The binder covers a surface of helices and loops on a DUF3795 domain-containing protein from Methanomicrobiales, where arginines and tyrosines lie among smaller side chains. The binder is a 94-residue minibinder. All structures and binding effects described here are computed predictions, and none should be taken as a laboratory result.

Target sequence: MTHLSPLLIAPCGINCGLCIAYLREKNRCPGCRTEDAGSLNAYCARCRLRQCEDRTGEYCYECAGYPCTRLKRLDKRYAKYRTSVLENLREIRERGVAEFVEQEKVRWTCPECGNILSMHRDRCLHCGRTW

Starting binder sequence: SEEELAKAPIKEVGLFLYEGDAEEGEIWFNFIVDLEAELLGVEAEELAEEVSGVKDEMFAYMLKEKNKKKAKKKLKGYVDEIYNLFQEYARRQQ

In silico complex, binder last:
Amino acid sequence: MTHLSPLLIAPCGINCGLCIAYLREKNRCPGCRTEDAGSLNAYCARCRLRQCEDRTGEYCYECAGYPCTRLKRLDKRYAKYRTSVLENLREIRERGVAEFVEQEKVRWTCPECGNILSMHRDRCLHCGRTW
Amino acid sequence: SEEELAKAPIKEVGLFLYEGDAEEGEIWFNFIVDLEAELLGVEAEELAEEVSGVKDEMFAYMLKEKNKKKAKKKLKGYVDEIYNLFQEYARRQQ
């Protein structure tokens, strides 16, 4: 059973629980907060936002330079996936990550089959329905 | 190496295509371009255009080739070309 959790929310605001690399059956990325760094998907292993030394807390909004140019570029890139990392970070800062995750479950659960949707697809990975 | 890490995801796309999974290949290729654009500090749409010709050739070939040995050899060529185009484009933007 796919489970959204605070540990799947990246410091940059990406919800790794919605990423195709996490949701696929093989060669799965464990999410960028994994304690087993050797298991990181090659895409996540190279991420400079994950590796950023300027962040002083768990999320990018805990950085004096927030929102940095790199984060703004990520936000722009993810608009095509109906995701705003800046909005996610704002909600996490204002409401806490636990409440954010509950809201993500509401938004990203397939109404037909109850499985978690991927932000990288326009249809459910399990049942194929468009959304 | 940094080069090997950059090439590995492209190779994986090629293998998805060899298995006949064009839709998955397209999604993963777009993901790779987005990531590489972030790492190189360039616009993703422009980077995608720079590699679009080689991408189209790779997709067309890998979806149709039946001989695994030939496919793997040709794929290495596509991976090298795409990587070189990424690096060349980033250099031109500086």

Each design makes one or two swaps in the incumbent, the best-ranked binder so far, and is compared with it. The starting binder, which has no reliably modelled position on the target, is the first incumbent.

Upon swapping tryptophan 28 to leucine and aspartate 34 to tyrosine, the complex is predicted to form less readily. Both positions lie in the binder's second helix, which loses one aromatic side chain and gains another in place of a charge. Neither binder can be placed with confidence, so contacts do not explain the result. The pair is dropped.

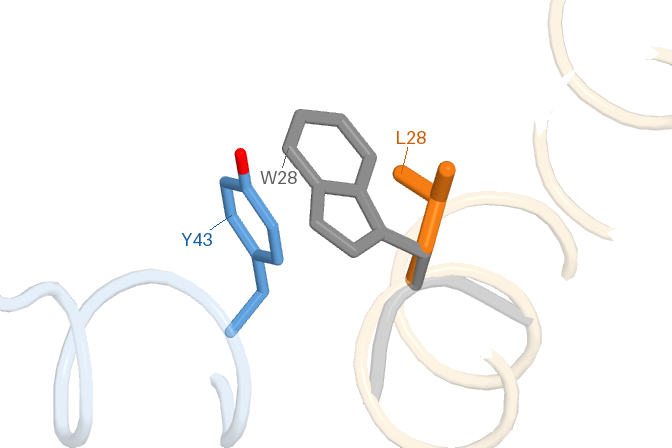
Tryptophan 28 to leucine near target Tyr43, with the old binder laid onto the new pose, the old side chain in gray, the new one in orange and the target in blue. Dashes in these pictures mark polar contacts in a single prediction; the text counts only contacts that most of the models share.

The short version for tryptophan 28 to leucine alone: worse predicted binding. Leucine is still hydrophobic but offers much less surface than the indole ring, which may be the cost. With the pose still uncertain, this is only an inference from chemistry. The binder keeps Trp28.

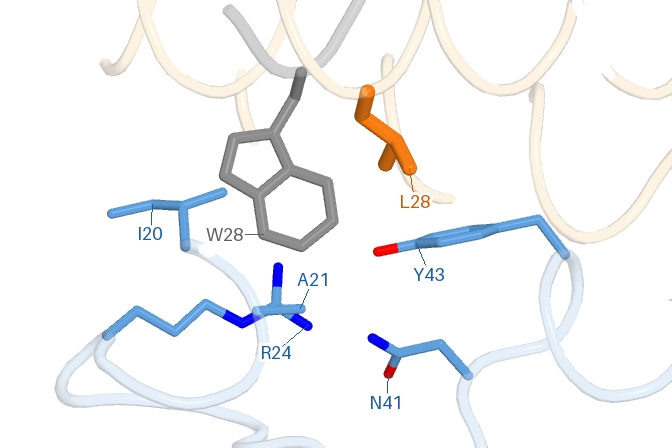
Tryptophan 28 to leucine, with target Ile20, Ala21, Arg24, Asn41 and Tyr43.

For glutamate 38 to tyrosine, the computed verdict is an impaired binder. The swap replaces a flexible acid on the second helix with a neutral ring. No dependable contacts are available before or after, so the cause stays open, and Glu38 is retained.

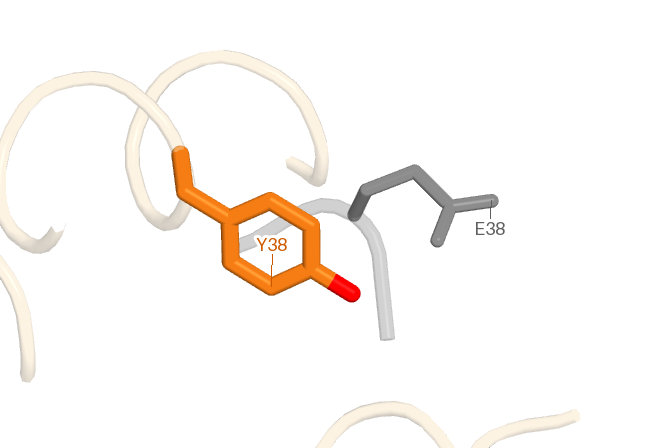
Glutamate 38 to tyrosine, with the old binder laid onto the new pose and no target residue near enough to draw.

With aspartate 34 swapped to alanine, the binder is expected to bind the target better. It now takes a well-defined pose, with Ala34 resting against target Arg77. Alanine favors a helix much more than aspartate does, so it may steady the second helix while fitting close to the arginine. This design becomes the incumbent.

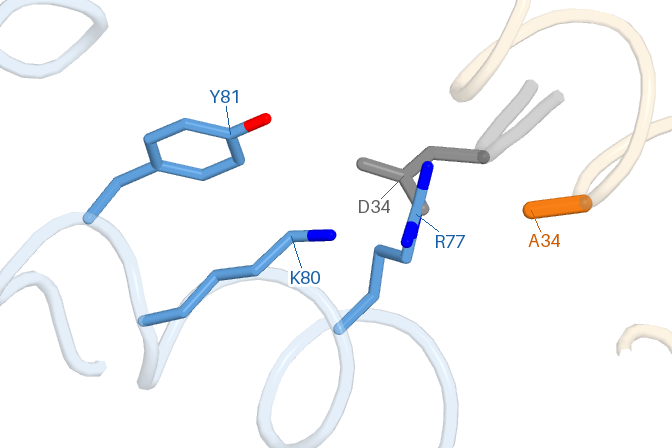
Aspartate 34 to alanine, with target Arg77, Lys80 and Tyr81.

Predicted binding by the glutamate 36 to glutamine design trails the incumbent's by a wide margin. Glu36, on the binder's second helix, forms a salt bridge with target Arg46, and after the swap the binder has no settled position. Glutamine has nearly the same size and shape as glutamate, which points to the negative charge as the property that matters. Glu36 stays.

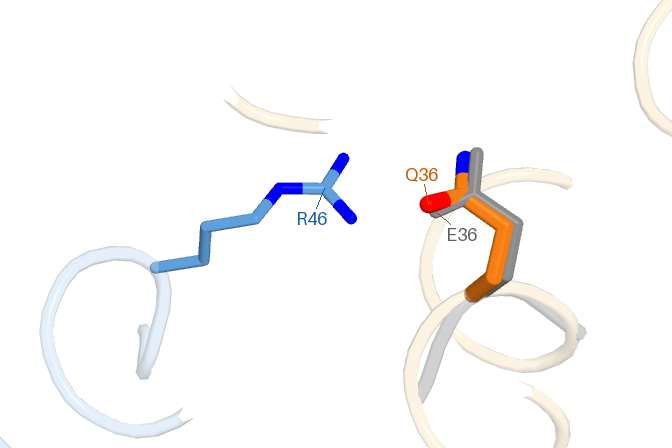
Glutamate 36 to glutamine beside target Arg46, with the variant laid onto the earlier design's pose.

Upon swapping glutamate 24 to tryptophan, the modelled complex forms far less readily. In the incumbent, this second-helix glutamate lies against target Ile20 and pairs with target Arg24. Tryptophan removes the charge and adds a bulky, rigid ring, and either change could explain why the pose becomes uncertain. The swap is discarded.

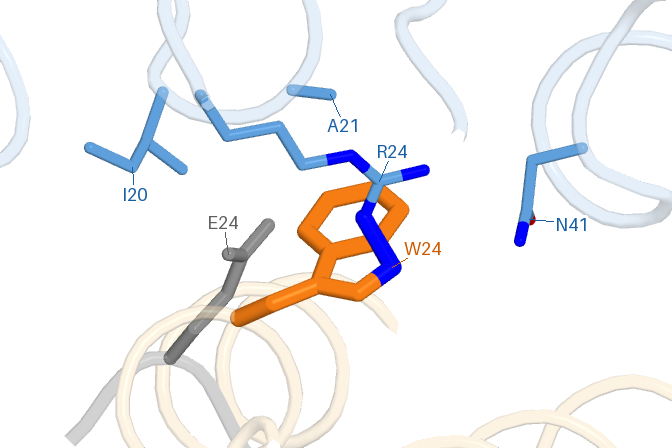
Glutamate 24 to tryptophan, with target Ile20, Ala21, Arg24 and Asn41.

In short, glutamate 12 to leucine gives much worse predicted binding. From the binder's first helix, Glu12 makes a salt bridge to target Arg24 and sits against target Ala42, hydrogen bonding to its backbone. A leucine side chain can supply neither polar interaction, a likely reason that this design cannot be placed reliably. The incumbent stands.

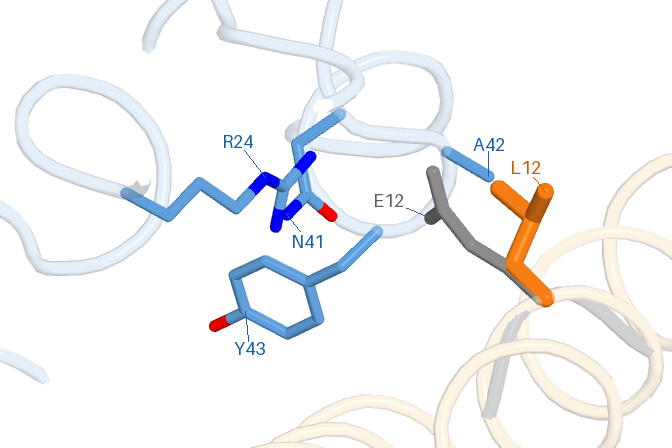
Glutamate 12 to leucine near target Arg24, Asn41, Ala42 and Tyr43, with the variant laid onto the earlier design's pose.

For alanine 6 to tyrosine together with glutamate 38 to aspartate, the predicted verdict is a severely impaired binder. Beforehand, Ala6 on the first helix only grazes target Arg46, while Glu38 forms a salt bridge with target Arg70. Afterward, no trustworthy pose remains. Aspartate keeps the charge but may be too short to reach, or the tyrosine may fit poorly. This design cannot separate the two, and neither is kept.

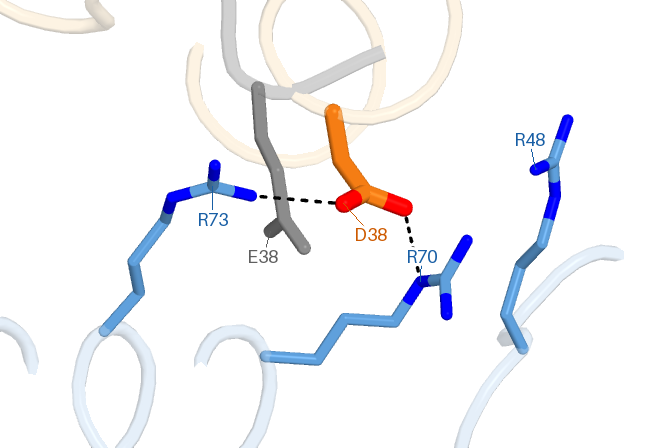
Glutamate 38 to aspartate, with target Arg48, Arg70 and Arg73.

With leucine 35 swapped to glutamine, the binder is predicted to bind the target far better. Leu35, on the second helix, lies against target Tyr43 and Arg46. Glutamine preserves both contacts and adds a hydrogen bond to the backbone of Tyr43. The site appears to suit a side chain with a nonpolar stem for packing and a polar tip for the target's main chain. Gln35 joins Ala34 in the new incumbent.

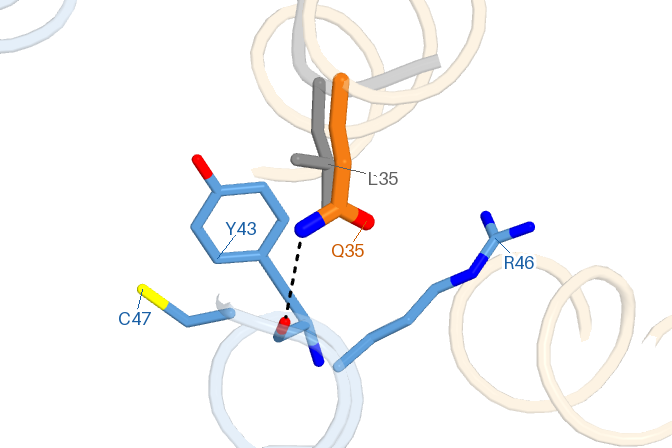
Leucine 35 to glutamine, with target Tyr43, Arg46 and Cys47.

Computed binding by the alanine 6 to tryptophan design resembles that of the incumbent. Where alanine only brushes target Arg46, tryptophan leans on it and gains a backbone hydrogen bond. Binder Pro9 also meets Arg46, and binder Ile32 meets target Tyr43. The added contacts bring no clear benefit, and the swap is not carried forward. Tolerance of a large ring here hints that Asp38 was the trouble in the earlier pair, although the ring and the incumbent both differ.

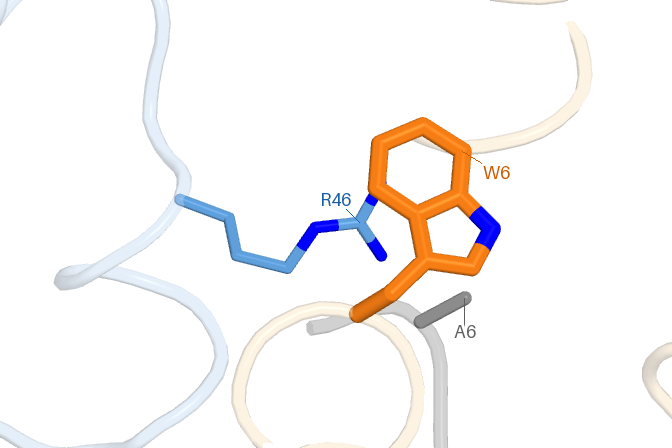
Alanine 6 to tryptophan beside target Arg46.

The short version for glutamate 2 to asparagine: no predicted change. Near the start of the first helix, Glu2 forms a salt bridge with target Arg46, which the shorter, neutral asparagine hardly reaches. This bridge seems dispensable, unlike the one from binder Glu36 to the same arginine, perhaps because helix ends tend to be mobile and exposed to water. The incumbent keeps Glu2.

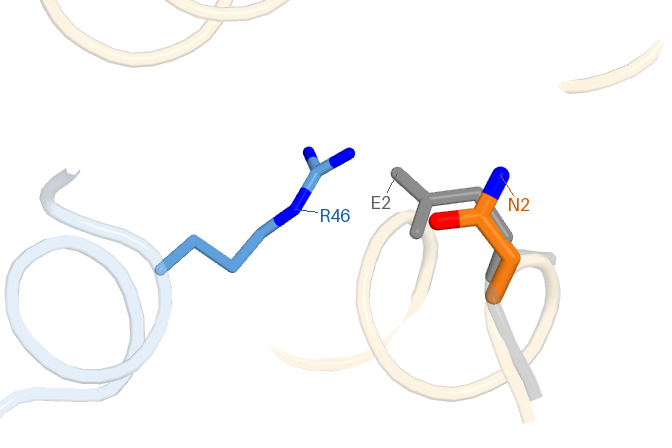
Glutamate 2 to asparagine beside target Arg46.

For leucine 39 to methionine, the modelled verdict is an equivalent binder. Leu39 on the second helix touches target Arg46 and Arg48, whereas methionine touches only Arg46. Both side chains are hydrophobic, and the tie suggests that nonpolar contact with Arg48 contributes little. Methionine is not adopted.

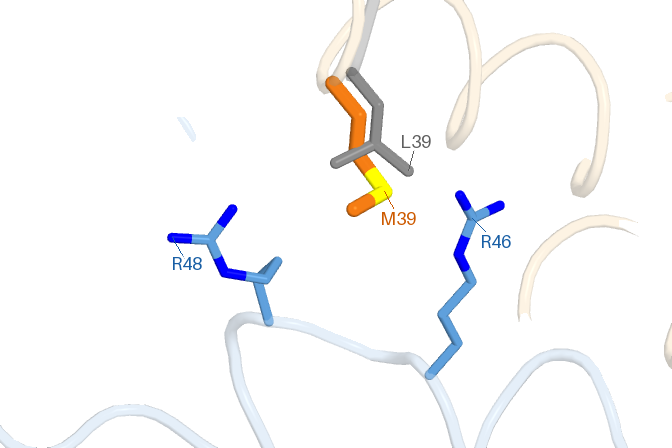
Leucine 39 to methionine, with target Arg46 and Arg48.

With phenylalanine 16 swapped to valine and glutamate 24 to aspartate, the binder is expected to bind far worse. The Phe16 ring on the first helix rests on target Arg24, which valine scarcely contacts. Asp24 retains both the packing against target Ile20 and the salt bridge to Arg24. Elsewhere, binder Leu5 gains contact with target Arg46, while binder Ala34 and Leu39 part from target Arg77 and Arg48, respectively. The shorter side chains may shift how the binder sits, but neither can be singled out, and both are dropped.

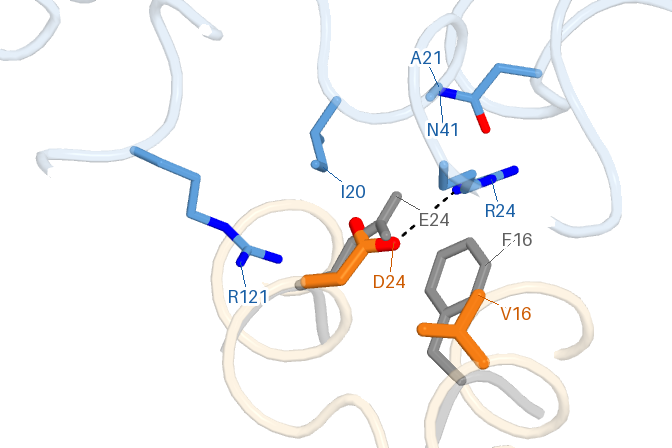
Glutamate 24 to aspartate and phenylalanine 16 to valine, with target Ile20, Ala21, Arg24, Asn41 and Arg121.

For phenylalanine 16 to isoleucine combined with leucine 39 to glutamate, predicted binding surpasses the incumbent's. Ile16, like valine, makes only glancing contact with target Arg24. Glu39 trades leucine's packing for a salt bridge with target Arg48, and binder Trp28 gains contact with target Ala21. The new charge pair is a plausible source of the gain, though neither swap is tested alone. Both pass into the new incumbent, so a ring at position 16 appears unnecessary.

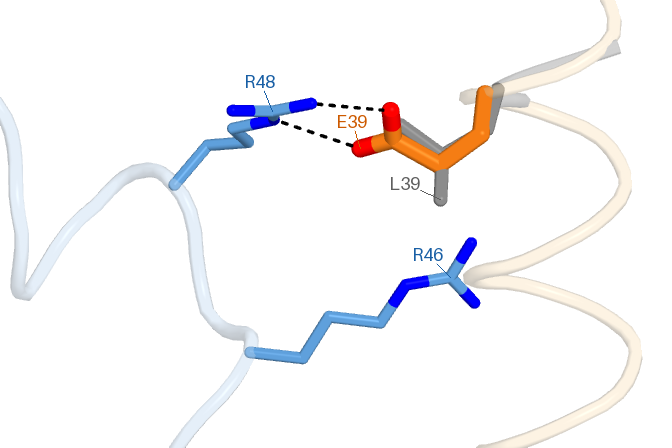
Leucine 39 to glutamate, with target Arg46 and Arg48.

Upon swapping alanine 34 back to aspartate, the complex is predicted to form about as readily. Aspartate keeps the contact with target Arg77 and adds a salt bridge to it. Alanine's earlier advantage therefore seems to depend on the rest of the binder. With a better-anchored second helix, the bridge may offset aspartate's weaker preference for helices. The incumbent retains Ala34.

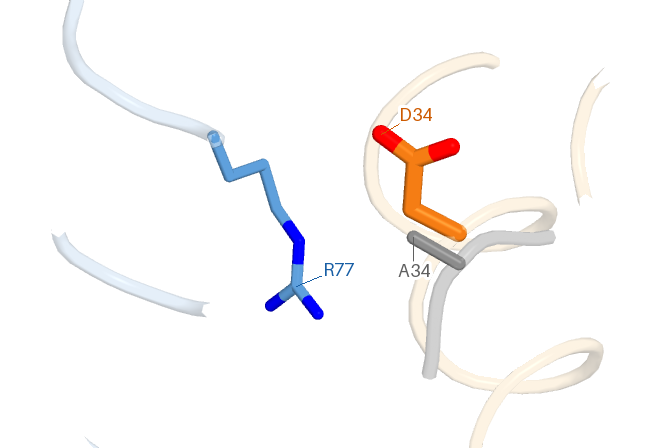
Alanine 34 to aspartate beside target Arg77.

In brief, glutamate 24 to aspartate alone gives worse predicted binding. Both acids touch target Ile20 and pair with target Arg24, so the contacts do not account for the loss. Being one methylene group shorter, aspartate may reach the same partners with poorer geometry. It could also explain part of the larger drop seen alongside Val16. Glu24 stays.

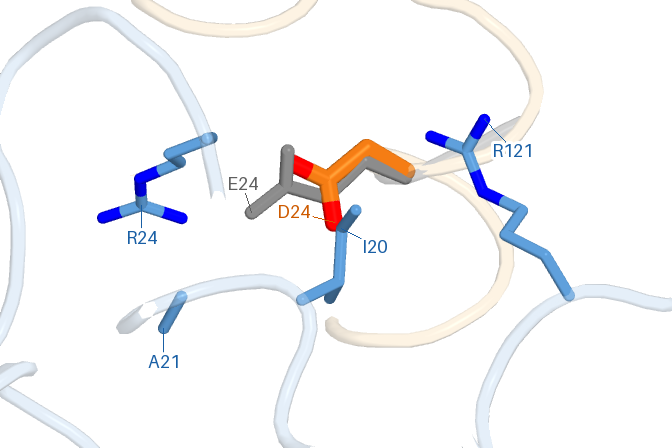
Glutamate 24 to aspartate, with target Ile20, Ala21, Arg24 and Arg121.

For tryptophan 28 to leucine in the present incumbent, the computed verdict is a greatly impaired binder. Here the pose is clear enough to suggest why. The indole lies among target Cys19, Ile20, Ala21, Asn41, Tyr43 and His120, and leucine holds on to Tyr43 alone. The broad ring apparently spans separate stretches of the target chain in a way that leucine cannot, which agrees with the loss from this swap in the starting binder. Trp28 is kept.

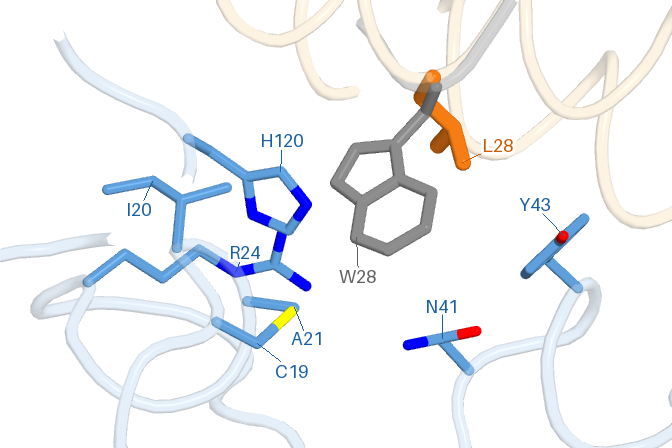
Tryptophan 28 to leucine, with target Cys19, Ile20, Ala21, Arg24, Asn41, Tyr43 and His120.

The best design overall carries phenylalanine 16 to isoleucine, aspartate 34 to alanine, leucine 35 to glutamine and leucine 39 to glutamate. Its predicted binding is far better than the starting binder's, and its interface is modelled with confidence.

Final binder sequence: SEEELAKAPIKEVGLILYEGDAEEGEIWFNFIVAQEAEELGVEAEELAEEVSGVKDEMFAYMLKEKNKKKAKKKLKGYVDEIYNLFQEYARRQQ

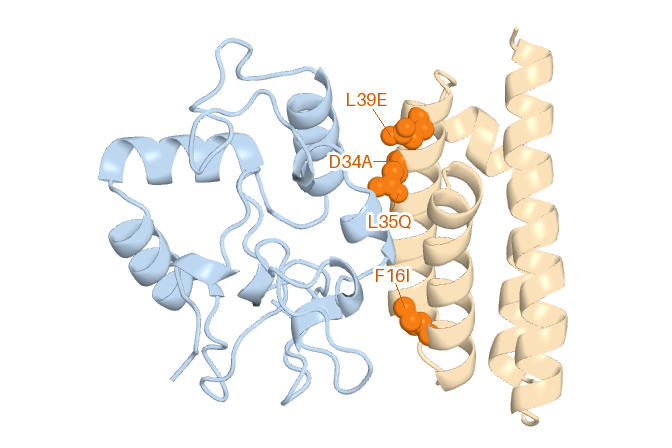
The whole final complex, with the target in pale blue, the binder in pale orange and the side chains that differ from the start as orange spheres.

Against this target, the predictions favor a helix with an aromatic center and acidic flanks. At the center, they prefer tryptophan at binder position 28 and glutamine at 35, where one side chain can both pack and hydrogen bond to the backbone of target Tyr43. Binder Phe31 lies against target Tyr43, Arg77, Tyr78, Tyr81 and His120, and binder Ile27 also meets His120, though neither position is tested by a swap.

Around that center, the predictions favor glutamates: binder position 12 at the backbone of target Ala42, position 24 facing target Arg24 and position 36 facing target Arg46. Support is less direct for binder Glu38, which pairs with target Arg70 and Arg73, and for Glu39, which pairs with target Arg48 and arrives together with Ile16. Untested salt bridges run from binder Glu19 to target Lys26, from binder Asp21 to target Arg121, and from binder Glu23 to target Arg121 and Arg123.

Binder positions 2, 6 and 34 look more permissive, each accepting an alternative once Gln35 is present, and extra contacts at 6 or 34 do not by themselves improve predicted binding. The changes to avoid are shrinking Trp28 to leucine, removing the charge at 12, 24, 36 or 38, and shortening glutamate to aspartate at 24 and possibly at 38.